Q: What surface does this nanobody cover?

A: A helical face, with both charged and nonpolar side chains, on a hemerythrin family protein from a Gammaproteobacteria bacterium. All structures and outcomes here are a model's predictions, unverified by experiment.

Q: The target sequence is: MGDNSDTGDTTLISWDETDNLNVGEMDSQHQRLFALVNNLHQAMASPHGIDAVSRALEELVDFTRIHFATEEALMTRYAYPDYAKHREEHQVLLQDVGQLLQRFHDGDVLISFAIELDLEAWALRHIEVSDKPLATFLNTKGVF

The starting nanobody is: EVQLVESGGGLVQAGGSLRLSCVASGITVSESVLAWYRQPPGNERDWVATIYRRVTDYADSVKGRFTVSRDNAKNTLYLQMNSLEPEDTATYYCWDLDNQIWGQGTLVTVSS

This is the structural model for those sequences.
Amino acid sequence: MGDNSDTGDTTLISWDETDNLNVGEMDSQHQRLFALVNNLHQAMASPHGIDAVSRALEELVDFTRIHFATEEALMTRYAYPDYAKHREEHQVLLQDVGQLLQRFHDGDVLISFAIELDLEAWALRHIEVSDKPLATFLNTKGVF
Amino acid sequence: EVQLVESGGGLVQAGGSLRLSCVASGITVSESVLAWYRQPPGNERDWVATIYRRVTDYADSVKGRFTVSRDNAKNTLYLQMNSLEPEDTATYYCWDLDNQIWGQGTLVTVSS
Repeated sequence: MGDNSDTGDTTLISWDETDNLNVGEMDSQHQRLFALVNNLHQAMASPHGIDAVSRALEELVDFTRIHFATEEALMTRYAYPDYAKHREEHQVLLQDVGQLLQRFHDGDVLISFAIELDLEAWALRHIEVSDKPLATFLNTKGVF
Repeated sequence: EVQLVESGGGLVQAGGSLRLSCVASGITVSESVLAWYRQPPGNERDWVATIYRRVTDYADSVKGRFTVSRDNAKNTLYLQMNSLEPEDTATYYCWDLDNQIWGQGTLVTVSS
């Protein structure tokens, strides 16, 4: 599968060390999330058809659930004060990408390719607004 | 009511293998985000692995040695642990995201 992106010329989101939040589990999963978003972006730009987009989108949705599960376990374990607000944001973000998946399966998204979730904003907004404060809190608890 | 019951822990020599089980009731494991965590003696709970549908993720310390899987007919989550090291000694817990429920844990002791 040519999803290793050796060329690197169609990357929507570039991860680098300034994106680190200094919590290893979160940083590792954020890197994987960025790779999955880039994979979906490349599949949507490809003339090779519906199966590649379907697989990339399903992987993104499934991993997003895994990533949010990790964060919610950390928040619960360390009694994060903003847990309810952060979890609510997880639910909104899951709904965004889930609706994209549903519209794709209904045939709506492929009709124009111009109708898509802003994948860059979707991924980066959560990290900057919600994950960065969580990571800072976790660092105060000795979690790196 | 949701319940998770871990089993399969025990004493094993370094380099050995164990398979842990987490039997679920009140949820359907094939539709759930489920994870394994572990708590080494005197330490905090650490994430080990998560599974949802066809996607898995693993902590770096266990990649290549541990495999999470499930048996939908038995409504059971598994953790296959190979090439065990003394550092893997911990109480292992399964966890359900949607209900935020932990199991009671099963102790794994790896002797050198």

Numbering runs sequentially along each chain, not by an antibody scheme. What do the binder mutations Thr28→Asp in CDR1 and Tyr52→Phe in CDR2 do?

A: The start has no reliable pose, so its contacts are unknown. The mutant outperforms it in silico and becomes the incumbent, the design that subsequent mutations build on. Phe52 rests against target Asp62, Arg65 and Ile66, while Asp28 makes no lasting contact. A ring without a hydroxyl may suit that patch, though neither mutation is tested alone.

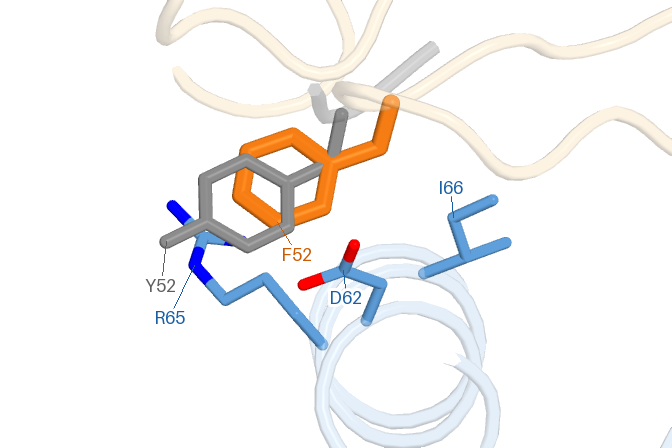
Binder Tyr52→Phe, with the old side chain gray, the new one orange, and target Asp62, Arg65 and Ile66 blue. Here and below, any dashes link polar atoms that lie close in one sampled model; only those that persist from model to model count as bonds in the text.

Q: What about Val33→Pro in CDR1 with Asp98→Gly in CDR3?

A: Val33 touches target Arg65, Ile66 and Ala69, and Asp98 forms a salt bridge with that arginine. The mutant underperforms badly in silico and cannot be placed reliably. Proline may distort the loop, and glycine has no charge to offer.

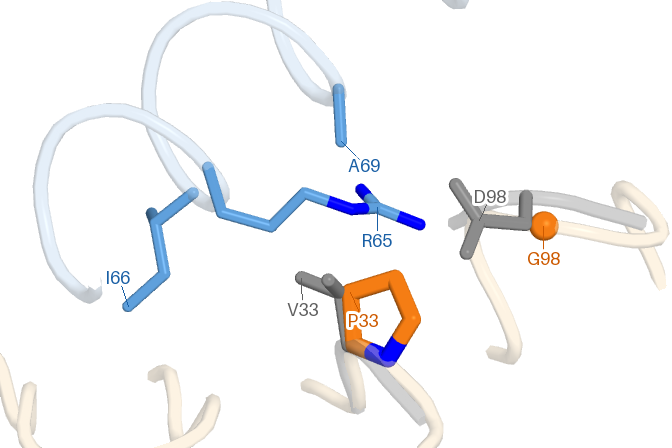
Val33→Pro and Asp98→Gly, overlaid on the incumbent's pose near target Arg65, Ile66 and Ala69.

Q: And Val33→Met with Thr50→Ala?

A: Val33 and CDR2's Thr50 both lean on target Ile66. This pair is predicted to destabilize the complex greatly, leaving no dependable pose. Methionine may be too long for the space, or alanine too short to reach.

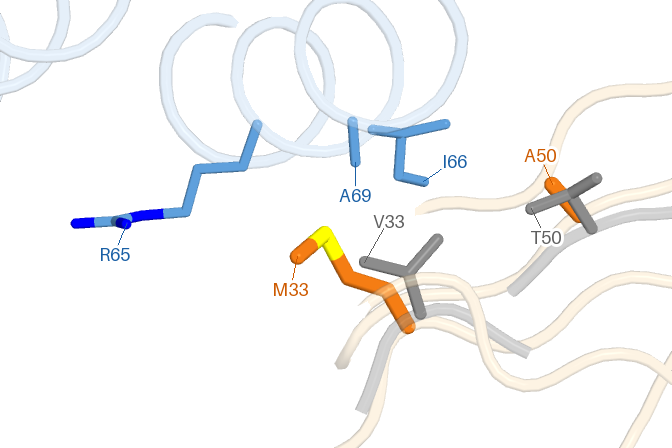
Val33→Met and Thr50→Ala beside target Arg65, Ile66 and Ala69.

Q: How does Arg54→Leu with Asp98→Ser fare?

A: Arg54, in CDR2, forms salt bridges with target Glu58 and Asp62, as Asp98 does with target Arg65. The mutant underperforms in silico, and its placement is uncertain. Both replacements are uncharged, but this pair cannot show which loss matters.

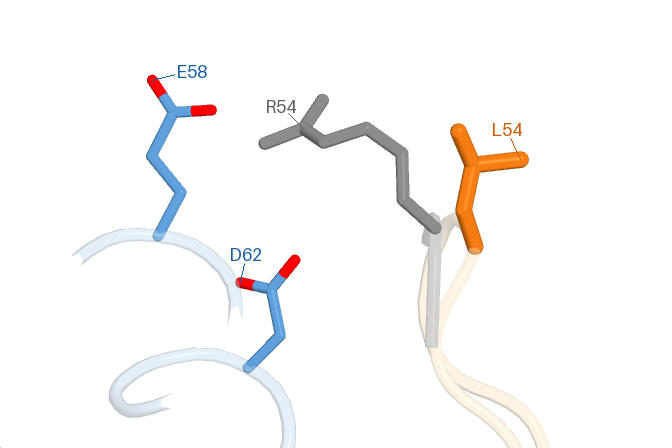
Arg54→Leu near target Glu58 and Asp62.

Q: What happens with Thr56→Val and Asp98→Ala?

A: CDR2's Thr56 has a backbone hydrogen bond to target Arg32, and Asp98 has its salt bridge. The mutations are predicted to destabilize the complex, and no clear pose emerges. A backbone bond need not depend on the side chain, so the missing charge seems the likelier cause.

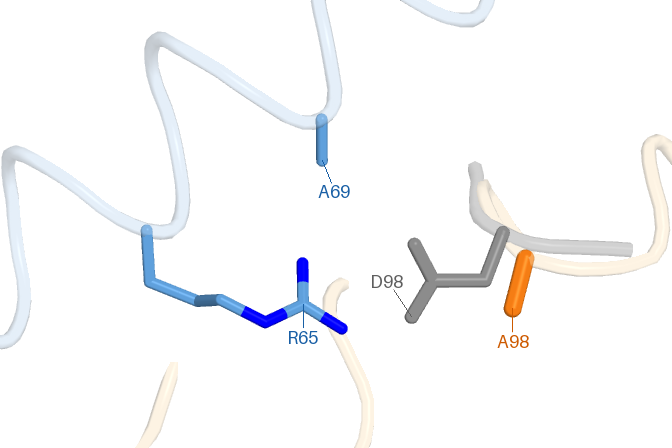
Asp98→Ala, overlaid on the incumbent's pose near target Arg65 and Ala69.

Q: And Thr50→Ile with Arg54→Thr?

A: Thr50 touches target Ile66, while Arg54 pairs with target Glu58 and Asp62. This mutant outperforms the incumbent in silico, so both mutations carry forward. Ile50 keeps the Ile66 contact, and Thr54 has no consistent partner. Better hydrophobic packing could explain the gain; in this combination, the Arg54 salt bridges appear dispensable.

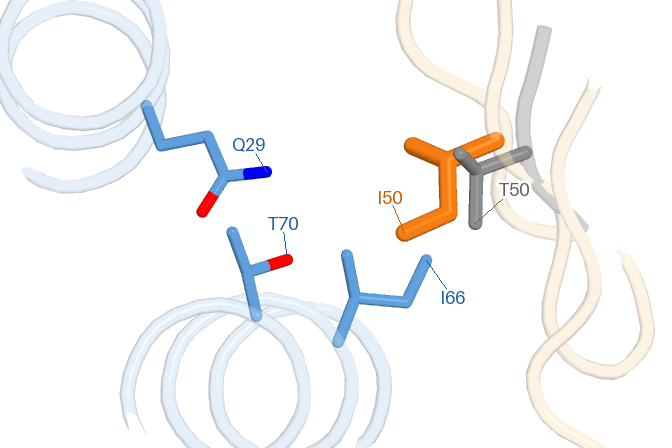
Thr50→Ile among target Gln29, Ile66 and Thr70.

Q: What of Arg53→Lys and Val55→Gln, both in CDR2?

A: Arg53 lies against target Asp62 and forms a salt bridge with it. Val55 nestles among target Glu59, Asp62, Phe63 and Ile66. In silico, the mutant underperforms by a wide margin. Lys53 keeps the contact without the bridge. Gln55 gains a hydrogen bond to target Arg32 but leaves Glu59, and binder Asp57 loses touch with target Phe63. The broken bridge and a polar amide on a greasy patch may both cost something.

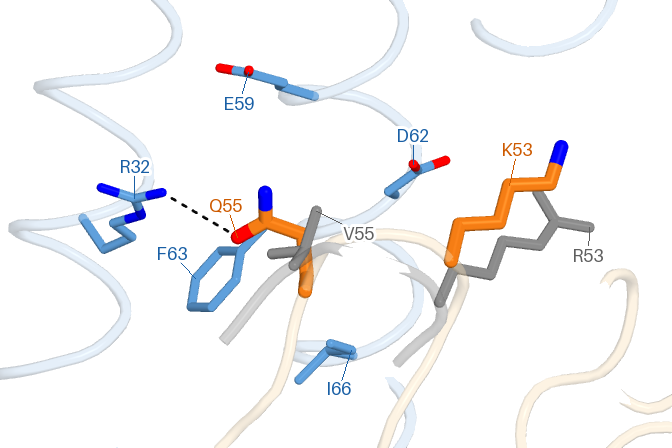
Val55→Gln and Arg53→Lys with target Arg32, Glu59, Asp62, Phe63 and Ile66.

Q: How about Phe52→Tyr with Thr54→Pro?

A: Phe52 covers target Asp62, Arg65 and Ile66, whereas Thr54 holds nothing steadily. The pair is predicted to destabilize the complex severely, with no trustworthy pose. The restored hydroxyl may be hard to bury, or proline may bend CDR2.

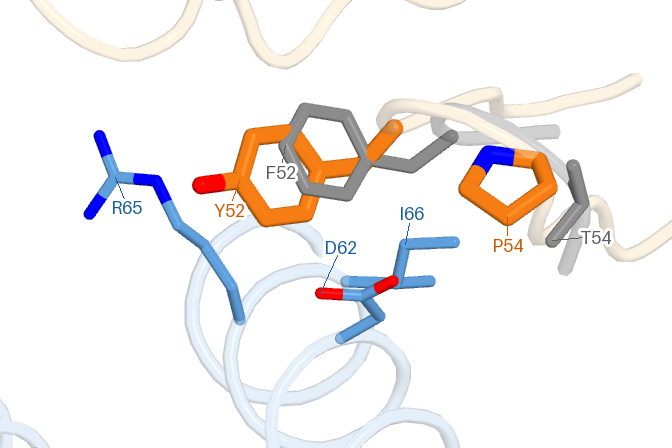
Phe52→Tyr and Thr54→Pro near target Asp62, Arg65 and Ile66.

Q: And Ile50→Val with Asp57→Glu?

A: In CDR2, Ile50 meets target Ile66 and Asp57 meets target Phe63. The mutant underperforms heavily in silico. Yet Val50 still reaches Ile66, and Glu57 touches target Gln29, Phe63 and Ile66 while forming a salt bridge with Arg32. These contacts do not explain the result.

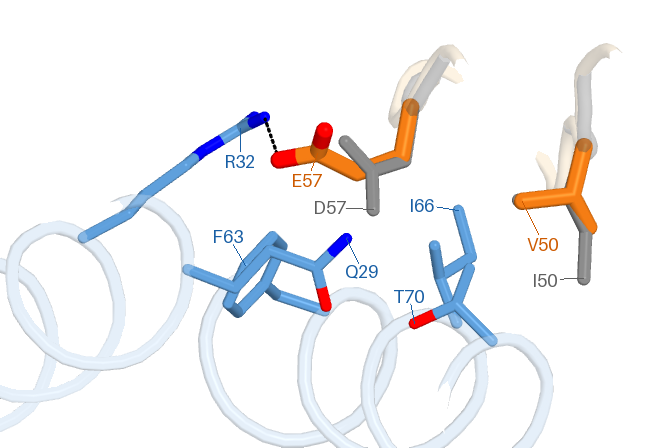
Asp57→Glu and Ile50→Val near target Gln29, Arg32, Phe63, Ile66 and Thr70, with the incumbent overlaid on the mutant's pose.

Q: What do Tyr58→Phe and Asp98→Asn do?

A: Tyr58, in CDR2, has no regular partner, and Asp98 pairs with target Arg65. The mutations are predicted to destabilize the complex sharply. Neither new residue maintains a target contact. Asparagine has roughly aspartate's shape, which suggests that charge matters, although Phe58 could contribute.

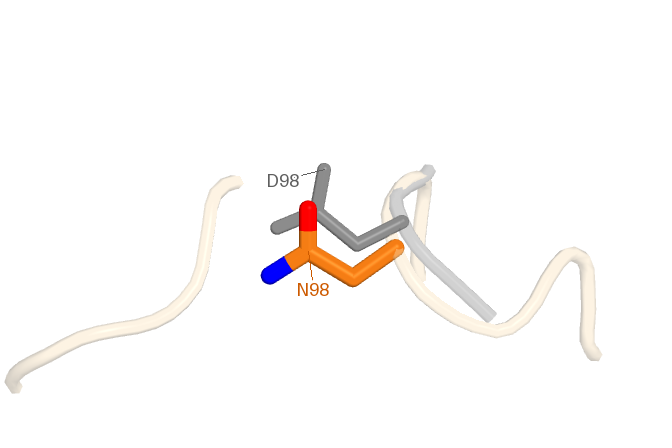
Asp98→Asn, with the incumbent overlaid on the mutant's pose and no target residue near enough to draw.

Q: And Val55→Ile with Leu97→Ile?

A: Val55 sits among target Glu59, Asp62, Phe63 and Ile66, and CDR3's Leu97 rests on target Ala69. This mutant greatly underperforms in silico. Ile97 retains its contact, while Ile55 loses only Asp62. Position 55 may have little spare room, but so small a contact change explains the drop poorly.

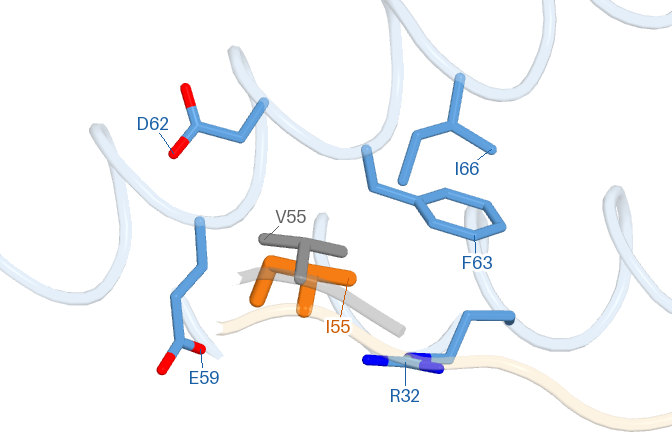
Val55→Ile with target Arg32, Glu59, Asp62, Phe63 and Ile66.

Q: What does Asp98→Gly do alone?

A: It removes the acid paired with target Arg65, and is predicted to destabilize the complex strongly. Gly98 has no stable contact, and binder Val33 also loses Arg65. A new hydrogen bond from binder Gln100 to target Thr76 does not compensate. This isolates Asp98 as important, probably for its salt bridge, though glycine may also loosen the loop.

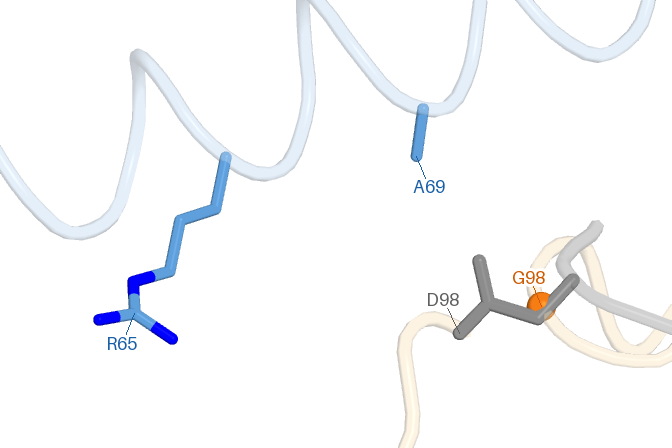
Asp98→Gly beside target Arg65 and Ala69.

Q: How do Phe52→Leu and Arg53→His fare?

A: Phe52 lies across target Asp62, Arg65 and Ile66, and Arg53 bridges to that same aspartate. In silico the mutant underperforms severely, without a credible pose. Leucine lacks the flat ring, and histidine is shorter than arginine and mostly neutral, so either could be responsible.

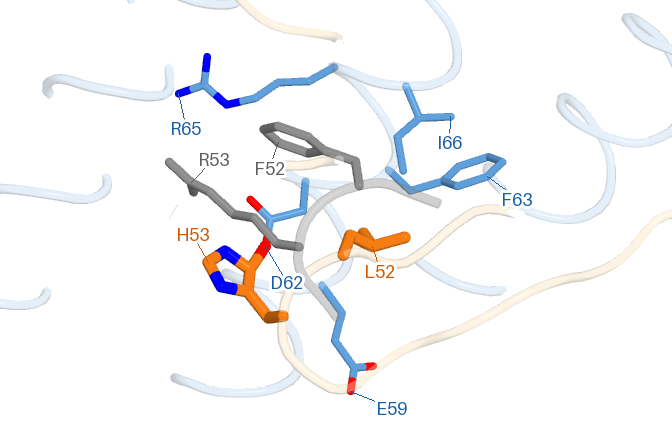
Phe52→Leu and Arg53→His with target Glu59, Asp62, Phe63, Arg65 and Ile66.

Q: What does Leu97→Ala do alone?

A: Leu97 rests on target Ala69. Shortening it is predicted to stabilize the complex, and the mutant becomes the incumbent. Ala97 only grazes Ala69, but binder Trp95 now settles against that residue. The smaller side chain plausibly lets the tryptophan approach, as the bulkier isoleucine would not.

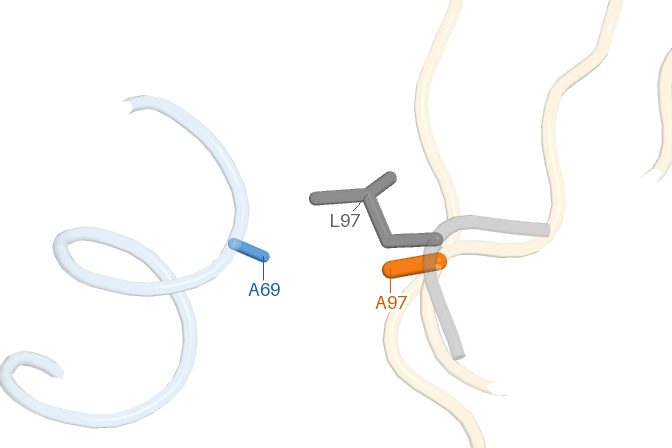
Leu97→Ala near target Ala69, with the earlier binder overlaid on the mutant's pose.

Q: And Phe52→Pro with Thr56→Phe?

A: Phe52 contacts target Asp62, Arg65 and Ile66, and Thr56 has its backbone bond to target Arg32. The mutant underperforms greatly in silico, with no convincing placement. Proline removes the ring and may reshape CDR2, while Phe56 may add awkward bulk.

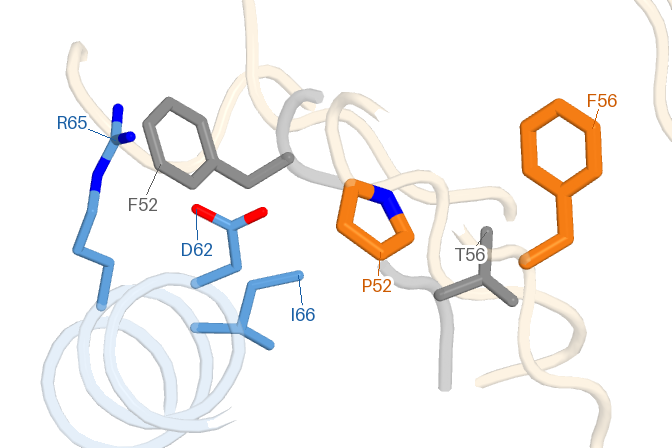
Phe52→Pro and Thr56→Phe near target Asp62, Arg65 and Ile66.

Q: What about Ile51→Met with Gln100→Thr?

A: CDR2's Ile51 brushes target Ile66, and CDR3's Gln100 hydrogen-bonds to target Tyr83. The mutant performs about equally in silico, so the incumbent stays. Met51 remains a glancing contact, Thr100 loses the bond, and binder Arg53 loses its packing against target Asp62. Those interactions may be minor, unless the mutations offset each other.

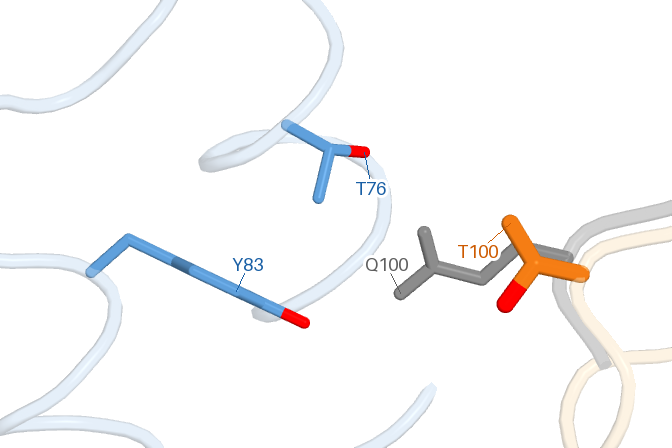
Gln100→Thr near target Thr76 and Tyr83.

Q: Which design is best overall?

A: The one carrying Thr28→Asp, Thr50→Ile, Tyr52→Phe, Arg54→Thr and Leu97→Ala. It far outperforms the start in silico and has a confidently predicted interface. Its sequence is: EVQLVESGGGLVQAGGSLRLSCVASGIDVSESVLAWYRQPPGNERDWVAIIFRTVTDYADSVKGRFTVSRDNAKNTLYLQMNSLEPEDTATYYCWDADNQIWGQGTLVTVSS

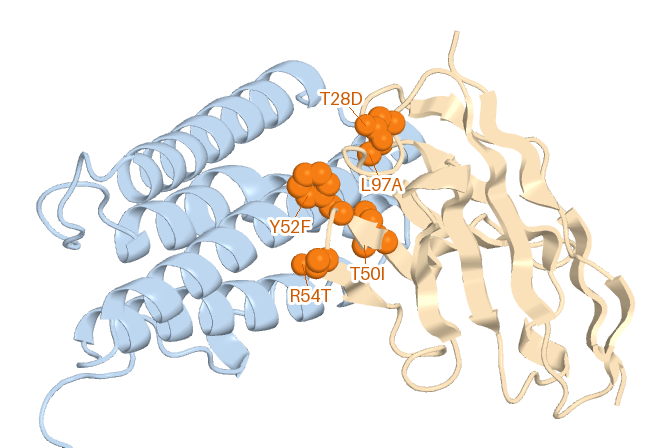
The whole final complex, with the target pale blue, the binder pale orange and side chains that differ from the start as orange spheres.

Q: What does this target want from a binder?

A: The predictions favor a nonpolar cluster around target Ile66: valines at binder positions 33 and 55, isoleucine at 50 and phenylalanine at 52. Complementary charges surround it, pairing binder Asp98 with target Arg65, Arg53 with target Asp62, and Asp57 with target Arg32. They also favor a small residue at 97, with binder Trp95 lying on target Ala69 and Ala73. The framework adds untested contacts, from Glu44 and Arg45 to target Arg77 and from Trp47 to target Glu25.

They disfavor neutralizing binder Asp98, replacing Phe52 or Arg53, enlarging either valine, or putting proline into CDR1 or CDR2. Only positions 97 and 98 are tested singly, so the other preferences are less certain.